A glycine in an exposed loop gives this site on an ORF6N domain-containing protein from Enterobacterales its character: with no side chain in the way, a binder can come right up to the backbone. Our binder is an antibody Fv, numbered sequentially along each chain. Residues marked VH or VL are the antibody's, and all others are the target's. Every structure and outcome here comes from a computer model, with nothing measured at the bench.

The target: MPVLEWLGVRVVTTETLARGYGTETIRIRQNHHENKVRFVEGKHFFKVIGDELKNLRVALNYSQNPVSPKARSLILWTERGAARHAKMLETDQ

The starting design: VH: EVQLQESGPGLAKPSQTLSLTCSVTGSSITSDVWNWIRKFPGNKLEYMGYIGQSGSTNYNPSLKSQISITRDTSKNHYYLQLNSVTTEDTATYYCARRLVEDRIFVVWGTGTTVTVSS VL: DIVLTQSPASLPVSLGQRATISCRASKSLQYSYYDYLHWYQQKPGQPPKPLIYLASKLQSGVPARFSGSGSGTDFTLNIHPVEEEDAATYYCQHSRDLSATFGGGTKLEIK

Computed backbone of the complex, before any changes:
Amino acid sequence: MPVLEWLGVRVVTTETLARGYGTETIRIRQNHHENKVRFVEGKHFFKVIGDELKNLRVALNYSQNPVSPKARSLILWTERGAARHAKMLETDQ
Amino acid sequence: EVQLQESGPGLAKPSQTLSLTCSVTGSSITSDVWNWIRKFPGNKLEYMGYIGQSGSTNYNPSLKSQISITRDTSKNHYYLQLNSVTTEDTATYYCARRLVEDRIFVVWGTGTTVTVSS
Amino acid sequence: DIVLTQSPASLPVSLGQRATISCRASKSLQYSYYDYLHWYQQKPGQPPKPLIYLASKLQSGVPARFSGSGSGTDFTLNIHPVEEEDAATYYCQHSRDLSATFGGGTKLEIK
Repeated sequence: MPVLEWLGVRVVTTETLARGYGTETIRIRQNHHENKVRFVEGKHFFKVIGDELKNLRVALNYSQNPVSPKARSLILWTERGAARHAKMLETDQ
Repeated sequence: EVQLQESGPGLAKPSQTLSLTCSVTGSSITSDVWNWIRKFPGNKLEYMGYIGQSGSTNYNPSLKSQISITRDTSKNHYYLQLNSVTTEDTATYYCARRLVEDRIFVVWGTGTTVTVSS
Repeated sequence: DIVLTQSPASLPVSLGQRATISCRASKSLQYSYYDYLHWYQQKPGQPPKPLIYLASKLQSGVPARFSGSGSGTDFTLNIHPVEEEDAATYYCQHSRDLSATFGGGTKLEIK
């Protein structure tokens, strides 16, 4: 299975994470926003900006994971971040 | 506890291929980012490159035509291959584990010195 | 490529005094919320040891007499008071991008 990698670390987009959990991207973003202290940059996610985002956007568009041309940042979730979302979404059910 | 140990030939001749091994204990090499750094006789440090969690590699552009980093996940080893060495490749070679969240090299091997001479 | 320039190359200092080491980057090391500049200490026969990460954060187990400051392109490592065990070579290193280059090093010598 192809794996997106950022700085040597396995990551997924919010869209891929939402698909994997059978939920909407807004649910993932809302969960992150409401629980900011539970998600640590570098451990649970990376925030990609600037020239690195421009390059990554091209790659993601080819893999059918488009990023809005207006986006100034992109969140990439690590395995730990994904697992934390899964746990919280399971509890909400 | 994570520990790293380099091993290699100690001596190489110009134009040969240099091969070094990093043996890792205390962590799986598929769970972190693993690096090679070298120190020249004048005490300058040079970052050489890494192998990531998925086996993808990234190399210092100054080395890209010479360097290869690979791994053997069953042995929990990763390797440095440096082609067509010269006396300028004489150095102490370190393997190091990089923390993801702050991108520092927190655990280093003890280093192995390689001398390239005729 | 981001170039790190350390100064001085050699720093003689008396016990109990303050040692100040400079690192200047050719491009800002800030990315997202942090300045990706780190400091290492290396003694003869040992691998480098991390001291300071993200410009100013003290690595676990490092004495409080070590401190880091600066942002953007200008960074400083301070040691006060200097002790005998601090005789070593100090390196700055950036991780702003994948190039991960090191400064040229500063050799601290006890007078």

That glycine is G8. VH covers its loop, from E5 to R10, while VL reaches toward E41, K47, I49 and E52. The starting design is our first running best.

What does VL Y31→N do? This CDR-L1 tyrosine lies against I49 and E52, hydrogen bonding to E52 and the backbone of K47 and I49.

Prediction: Affinity is about the same. Asparagine only grazes E41, and VL S32 loses its bond there. New contacts, including VH Y50 with L7, may compensate.

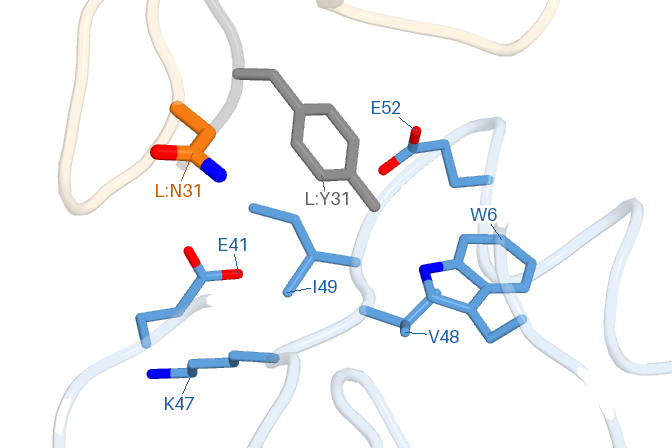
VL Y31→N near K47, I49 and E52, with the old side chain gray, the new one orange and target residues blue. Each close-up shows one of several predicted models, with close polar atoms joined by dashes; only those that persist from model to model count as bonds in the text.

What happens with VH Q53→Y and VH V100→L together? The CDR-H2 glutamine hydrogen bonds with E5, G8 and R10 and rests on V9. The CDR-H3 valine touches V9 and F46.

Prediction: The mutant is less likely to bind, by the model, which cannot place it reliably. Larger side chains may crowd the loop, but neither change can be singled out.

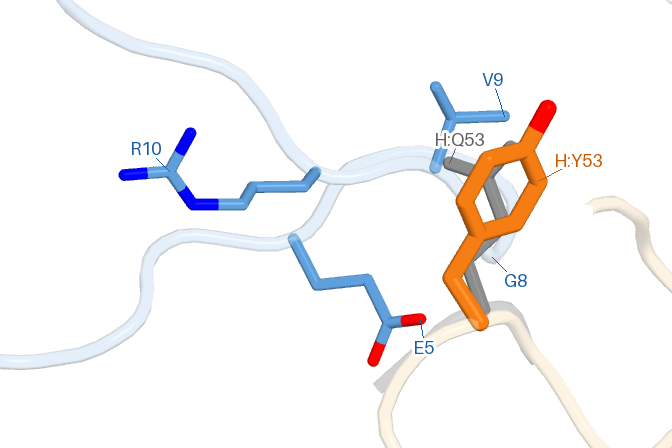
VH Q53→Y with E5, G8, V9 and R10.

How about VL Y34→F, which removes the hydroxyl from a CDR-L1 ring that just brushes E41?

Prediction: The mutant is about as likely to bind. Phenylalanine settles against E41, while VL Y31 loses its bond to E52. The hydroxyl appears dispensable.

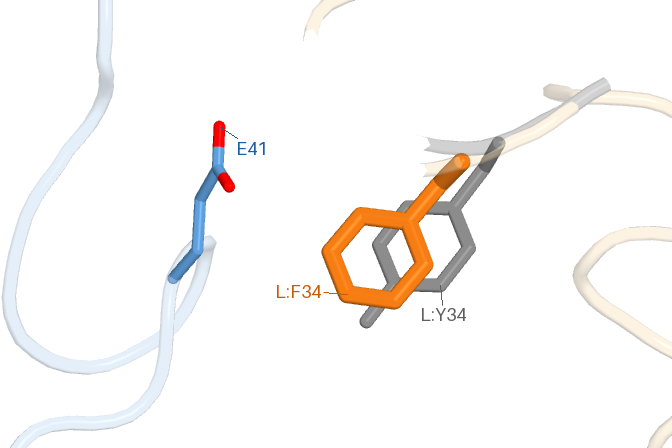
VL Y34→F beside E41.

And next door, VL Y33→F? This tyrosine makes only glancing contact with E41 and K47.

Prediction: Affinity is essentially unchanged. The ring still skims E41, and the hydroxyl had no steady hydrogen bond with the target to lose.

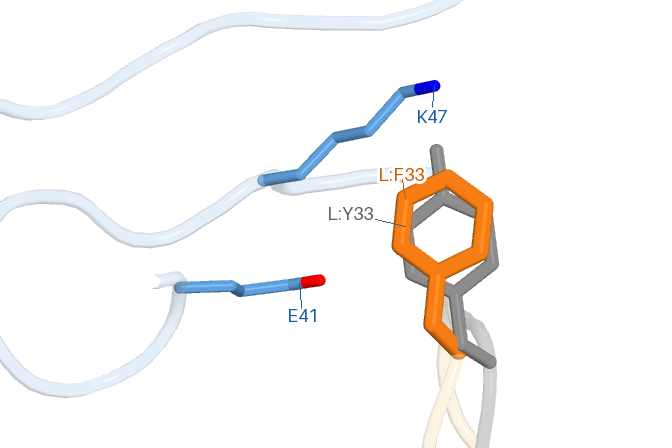
VL Y33→F with E41 and K47.

What follows from VL L98→A in CDR-L3, where the leucine leans on the target's L7?

Prediction: This mutant is predicted to bind better and becomes the running best. Alanine hardly reaches L7, but VH Y50 now lies against it. The smaller side chain may let the loop seat differently, although VL Y31 gives up its bonds to K47 and E52.

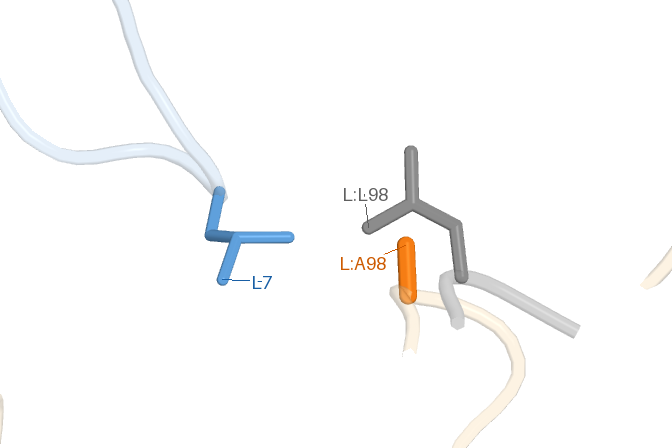
VL L98→A beside L7.

Suppose we combine VH E101→D with VL S32→A? In the running best, the glutamate touches K43 and shares a backbone hydrogen bond with G42, and the serine hydrogen bonds to E41.

Prediction: Predicted affinity is lower. Aspartate keeps the K43 contact and alanine meets K47, but both hydrogen bonds disappear. Either loss could be responsible.

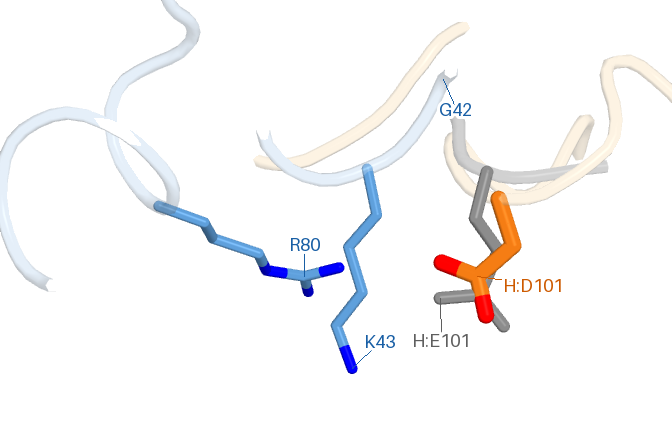
VH E101→D with G42, K43 and R80.

What about VH L99→K and VL D97→N, in CDR-H3 and CDR-L3? Neither original residue keeps steady contact with the target.

Prediction: By the model, the pair is more likely to bind, and both changes join the running best. Lysine stays clear of the target, asparagine lightly touches L7 and E52, and VH S54 gains contact with V3. Removing a negative charge near E52 may ease repulsion, though neither change is tested alone.

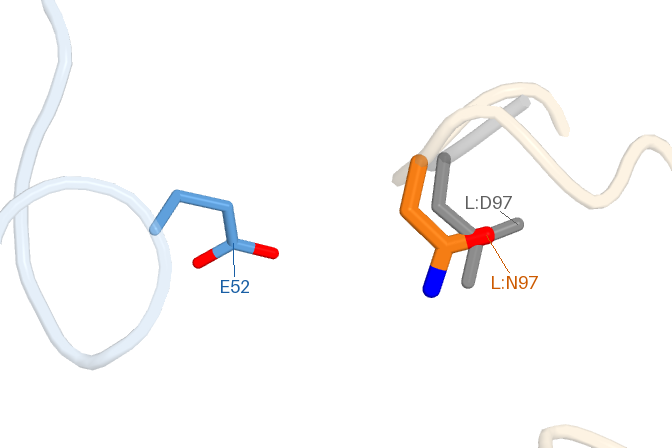
VL D97→N near E52.

How does CDR-H2 respond to VH Y50→D with VH G52→D? The tyrosine covers L7 and G8 and hydrogen bonds to the G8 backbone. The glycine sits just within reach of E5 and G8.

Prediction: The mutant is predicted to bind far worse, and no dependable arrangement emerges. Losing the ring, filling the glycine's space and bringing acids near E5 are all plausible causes.

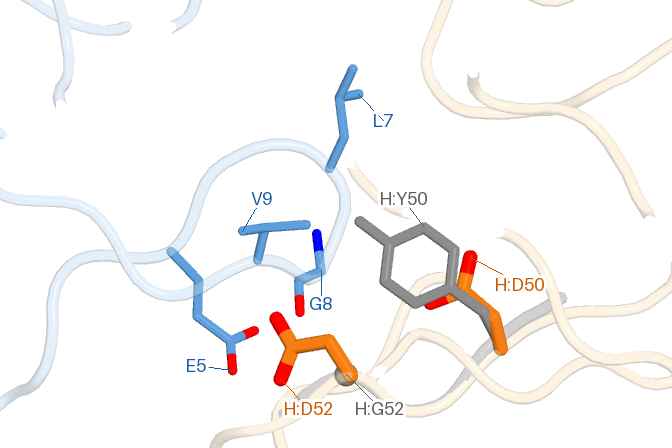
VH Y50→D and VH G52→D, laid onto the earlier pose, with E5, L7, G8 and V9.

What if a charge replaces a hydrophobic residue, with VH V100→E? At this point the valine rests on V9.

Prediction: Predicted affinity is higher, and this becomes the running best. Glutamate extends to K43 and R80 and forms a salt bridge with R80, while VL Y31 regains its bond to the K47 backbone. A few contacts elsewhere lapse, but pairing an acid with this basic patch probably outweighs them.

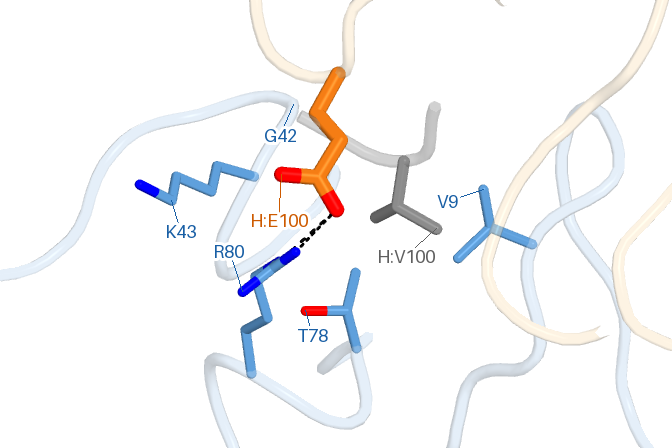
VH V100→E with V9, K43 and R80.

What does VH E100→P make of the same position, where glutamate now meets K43 and pairs with R80?

Prediction: The model finds it less likely to bind. Proline merely brushes G42. It has neither the charge nor the reach for R80, which supports the salt bridge as the glutamate's contribution.

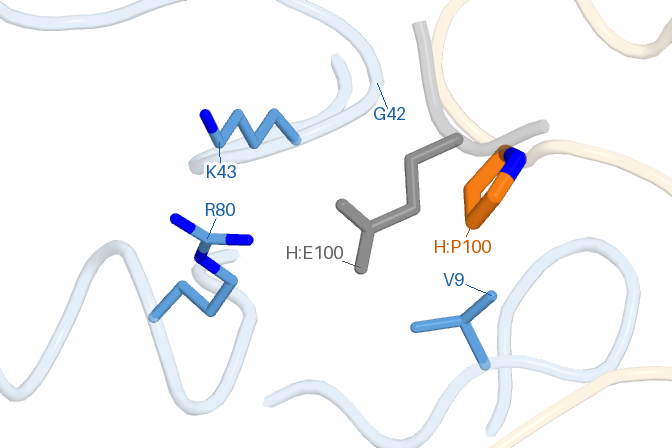
VH E100→P with G42, K43 and R80.

Where does VL Y36→D take us? This tyrosine, at the end of CDR-L1, has no lasting contact with the target.

Prediction: Predicted affinity is far lower, and the complex cannot be modelled with confidence. Direct contacts do not explain this. The ring may support the antibody's own loops, or an acid may be unwelcome near E41.

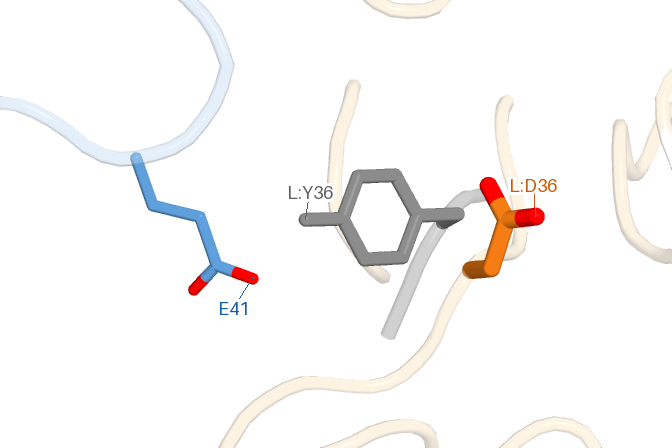
VL Y36→D and the target's E41.

What comes of VL S32→A with VL R96→Y? The serine bonds to E41, and the CDR-L3 arginine forms a salt bridge with E52.

Prediction: Together they are predicted to bind far worse. Alanine only skims E41 and I49, and tyrosine finds no steady partner. VL Y31 picks up a bond to E52, but this apparently cannot make up for the lost links to the two acids.

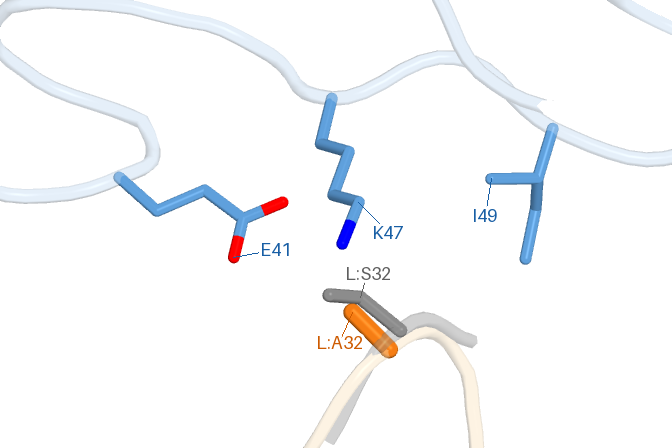
VL S32→A with E41, K47 and I49.

Now, what of VH G52→R alone, at the glycine that faintly touches E5 and G8?

Prediction: It is far less likely to bind, by the model, and its placement is uncertain. Arginine might have paired with E5, yet it fares poorly, as did the mutant carrying aspartate here. That points to lack of room more than charge.

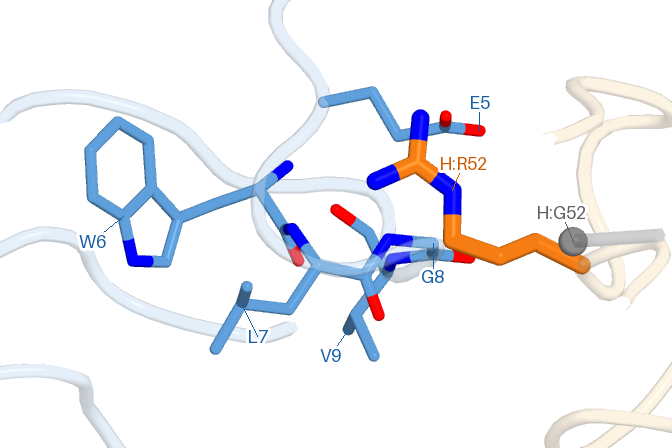
VH G52→R, laid onto the earlier pose, with the loop from E5 to V9.

How do VL Y31→G and VL S99→P fare? The tyrosine lies on I49 and E52 and bonds to the K47 and I49 backbone. The serine makes no consistent target contact.

Prediction: Predicted affinity is much lower. Glycine scarcely meets E41 and proline stays off the target. The bridge from VH E100 to R80 and the bond from VL S32 to E41 both vanish, suggesting a shifted interface. Since asparagine was tolerated at VL 31 in the starting design, we cannot simply blame the missing ring.

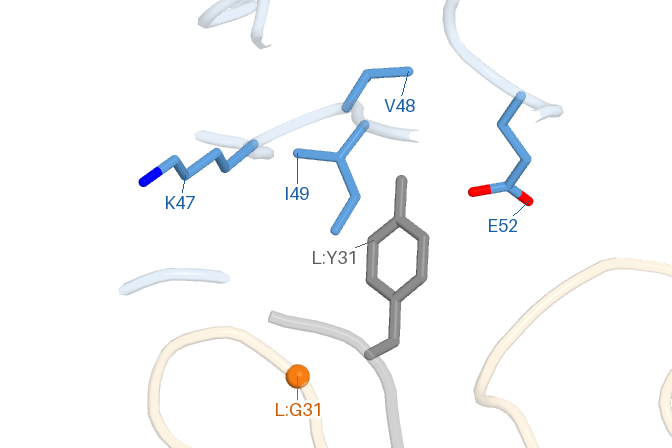
VL Y31→G with K47, V48, I49 and E52.

What happens when two serines grow, with VH S54→H and VL S32→R? They hydrogen bond to E5 and E41, respectively.

Prediction: The mutant is predicted to bind far worse, despite new contacts. Histidine touches V3 and bonds with E5 and R10. Arginine forms a salt bridge with E41 but also comes close to the positive K47. Repulsion or added bulk may cancel the gains.

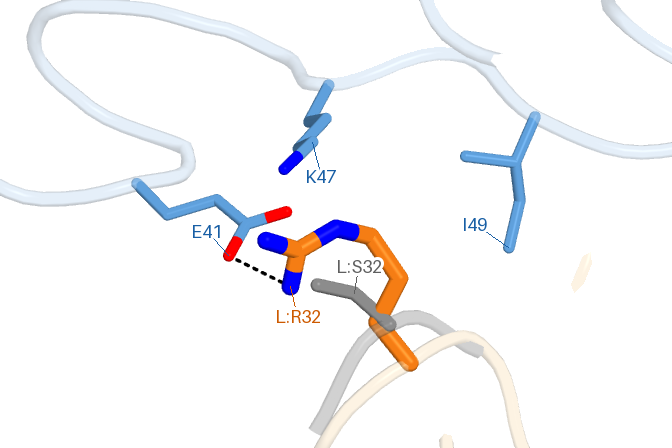
VL S32→R with E41, K47 and I49.

And VH Y50→D paired with VH E101→D? The tyrosine sits on G8 and bonds to its backbone, while the glutamate now rests against V40.

Prediction: Binding is far less likely, by the model, which offers no trustworthy structure. Both mutants carrying aspartate at VH 50 behave this way, suggesting that the ring matters, though each includes another change.

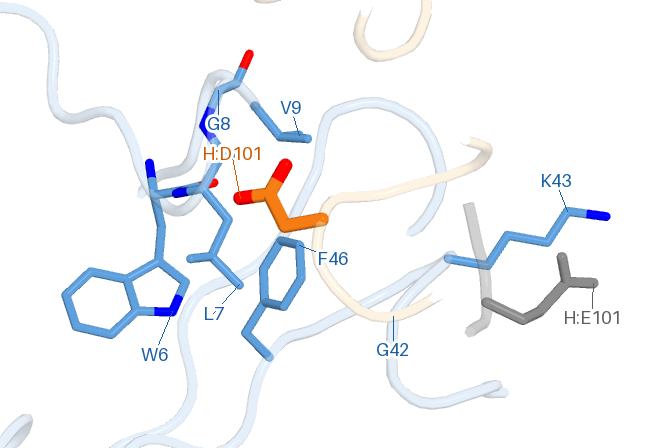
VH E101→D, laid onto the earlier pose, with G42, K43, F46 and the loop from W6 to V9.

What do we get from VL Y31→M with VL N97→G? The tyrosine holds the K47 and I49 backbone and lies against E52, and the asparagine grazes L7.

Prediction: Predicted affinity is far lower. Methionine makes no steady contact, glycine still grazes L7, and the salt bridges to R80 and E52 are both lost. Losing the tyrosine's bonds or loosening CDR-L3 could each disturb the fit.

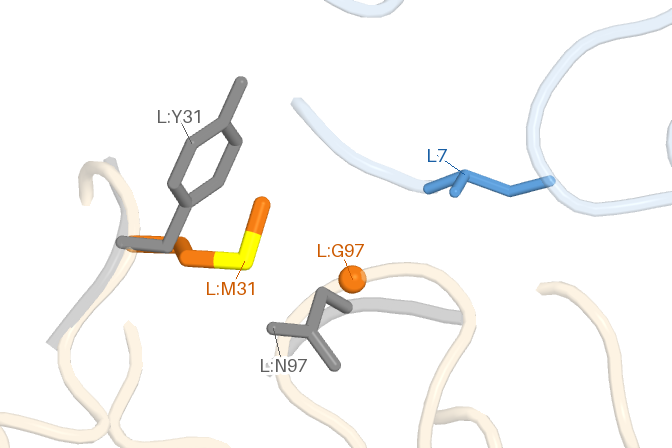
VL Y31→M and VL N97→G near L7, with the old binder laid onto the new pose.

What is the effect of VH R98→P, at the base of CDR-H3, where arginine hydrogen bonds to the L7 backbone?

Prediction: This mutant is predicted to bind far worse. Proline has no stable contact with the target. It cannot donate that hydrogen bond, and it may also distort the loop carrying VH E100.

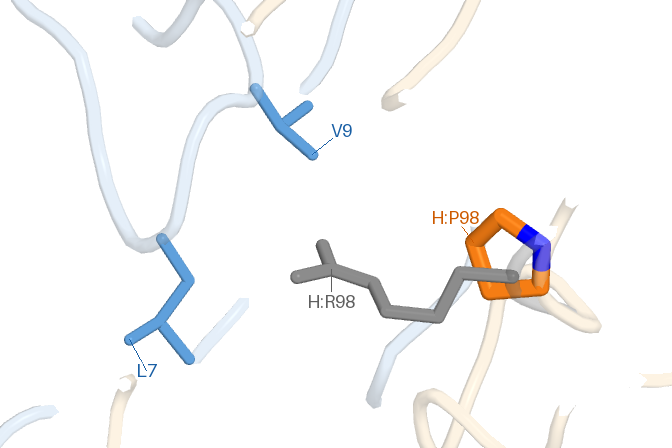
VH R98→P with L7 and V9.

The best design overall carries VH L99→K, VH V100→E, VL D97→N and VL L98→A. It is predicted to bind far better than the start, with moderate confidence in the modelled interface.

Its sequence: VH: EVQLQESGPGLAKPSQTLSLTCSVTGSSITSDVWNWIRKFPGNKLEYMGYIGQSGSTNYNPSLKSQISITRDTSKNHYYLQLNSVTTEDTATYYCARRKEEDRIFVVWGTGTTVTVSS VL: DIVLTQSPASLPVSLGQRATISCRASKSLQYSYYDYLHWYQQKPGQPPKPLIYLASKLQSGVPARFSGSGSGTDFTLNIHPVEEEDAATYYCQHSRNASATFGGGTKLEIK

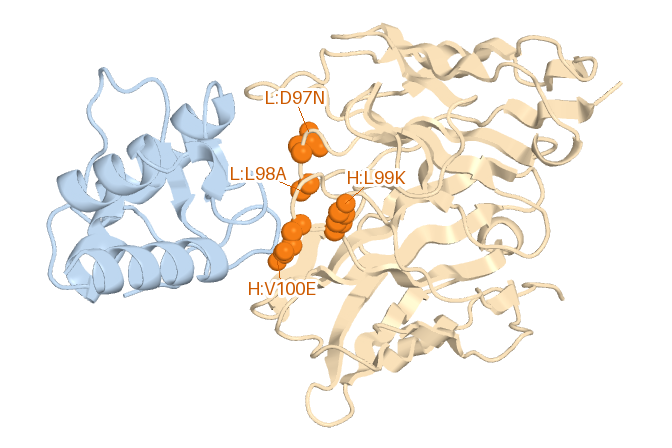
The whole final complex, with the target pale blue, the binder pale orange and side chains that differ from the start as orange spheres.

So what does this target want? The predictions favor a close fit to the backbone around G8, with hydrogen bonds from a tyrosine at VH 50, a glutamine at VH 53 and an arginine at VH 98, and with glycine leaving room at VH 52. Small hydroxyl side chains at VH 54 and VH 56 meet E5, and another at VL 32 meets E41.

Around that core, they favor complementary charges: glutamate at VH 100 for R80, and arginine at VL 96 for E52. VL 98 does better small, and a neutral VL 97 is favored in company with lysine at VH 99. Tyrosine at VL 31, bonding to the K47 and I49 backbone, is the safer choice, while the hydroxyls at VL 33 and VL 34 appear optional.

The predictions argue against bulk beside the G8 loop, proline at VH 98 or VH 100, and aspartate in place of the rings at VH 50 or VL 36, even though the VL ring makes no steady contact with the target.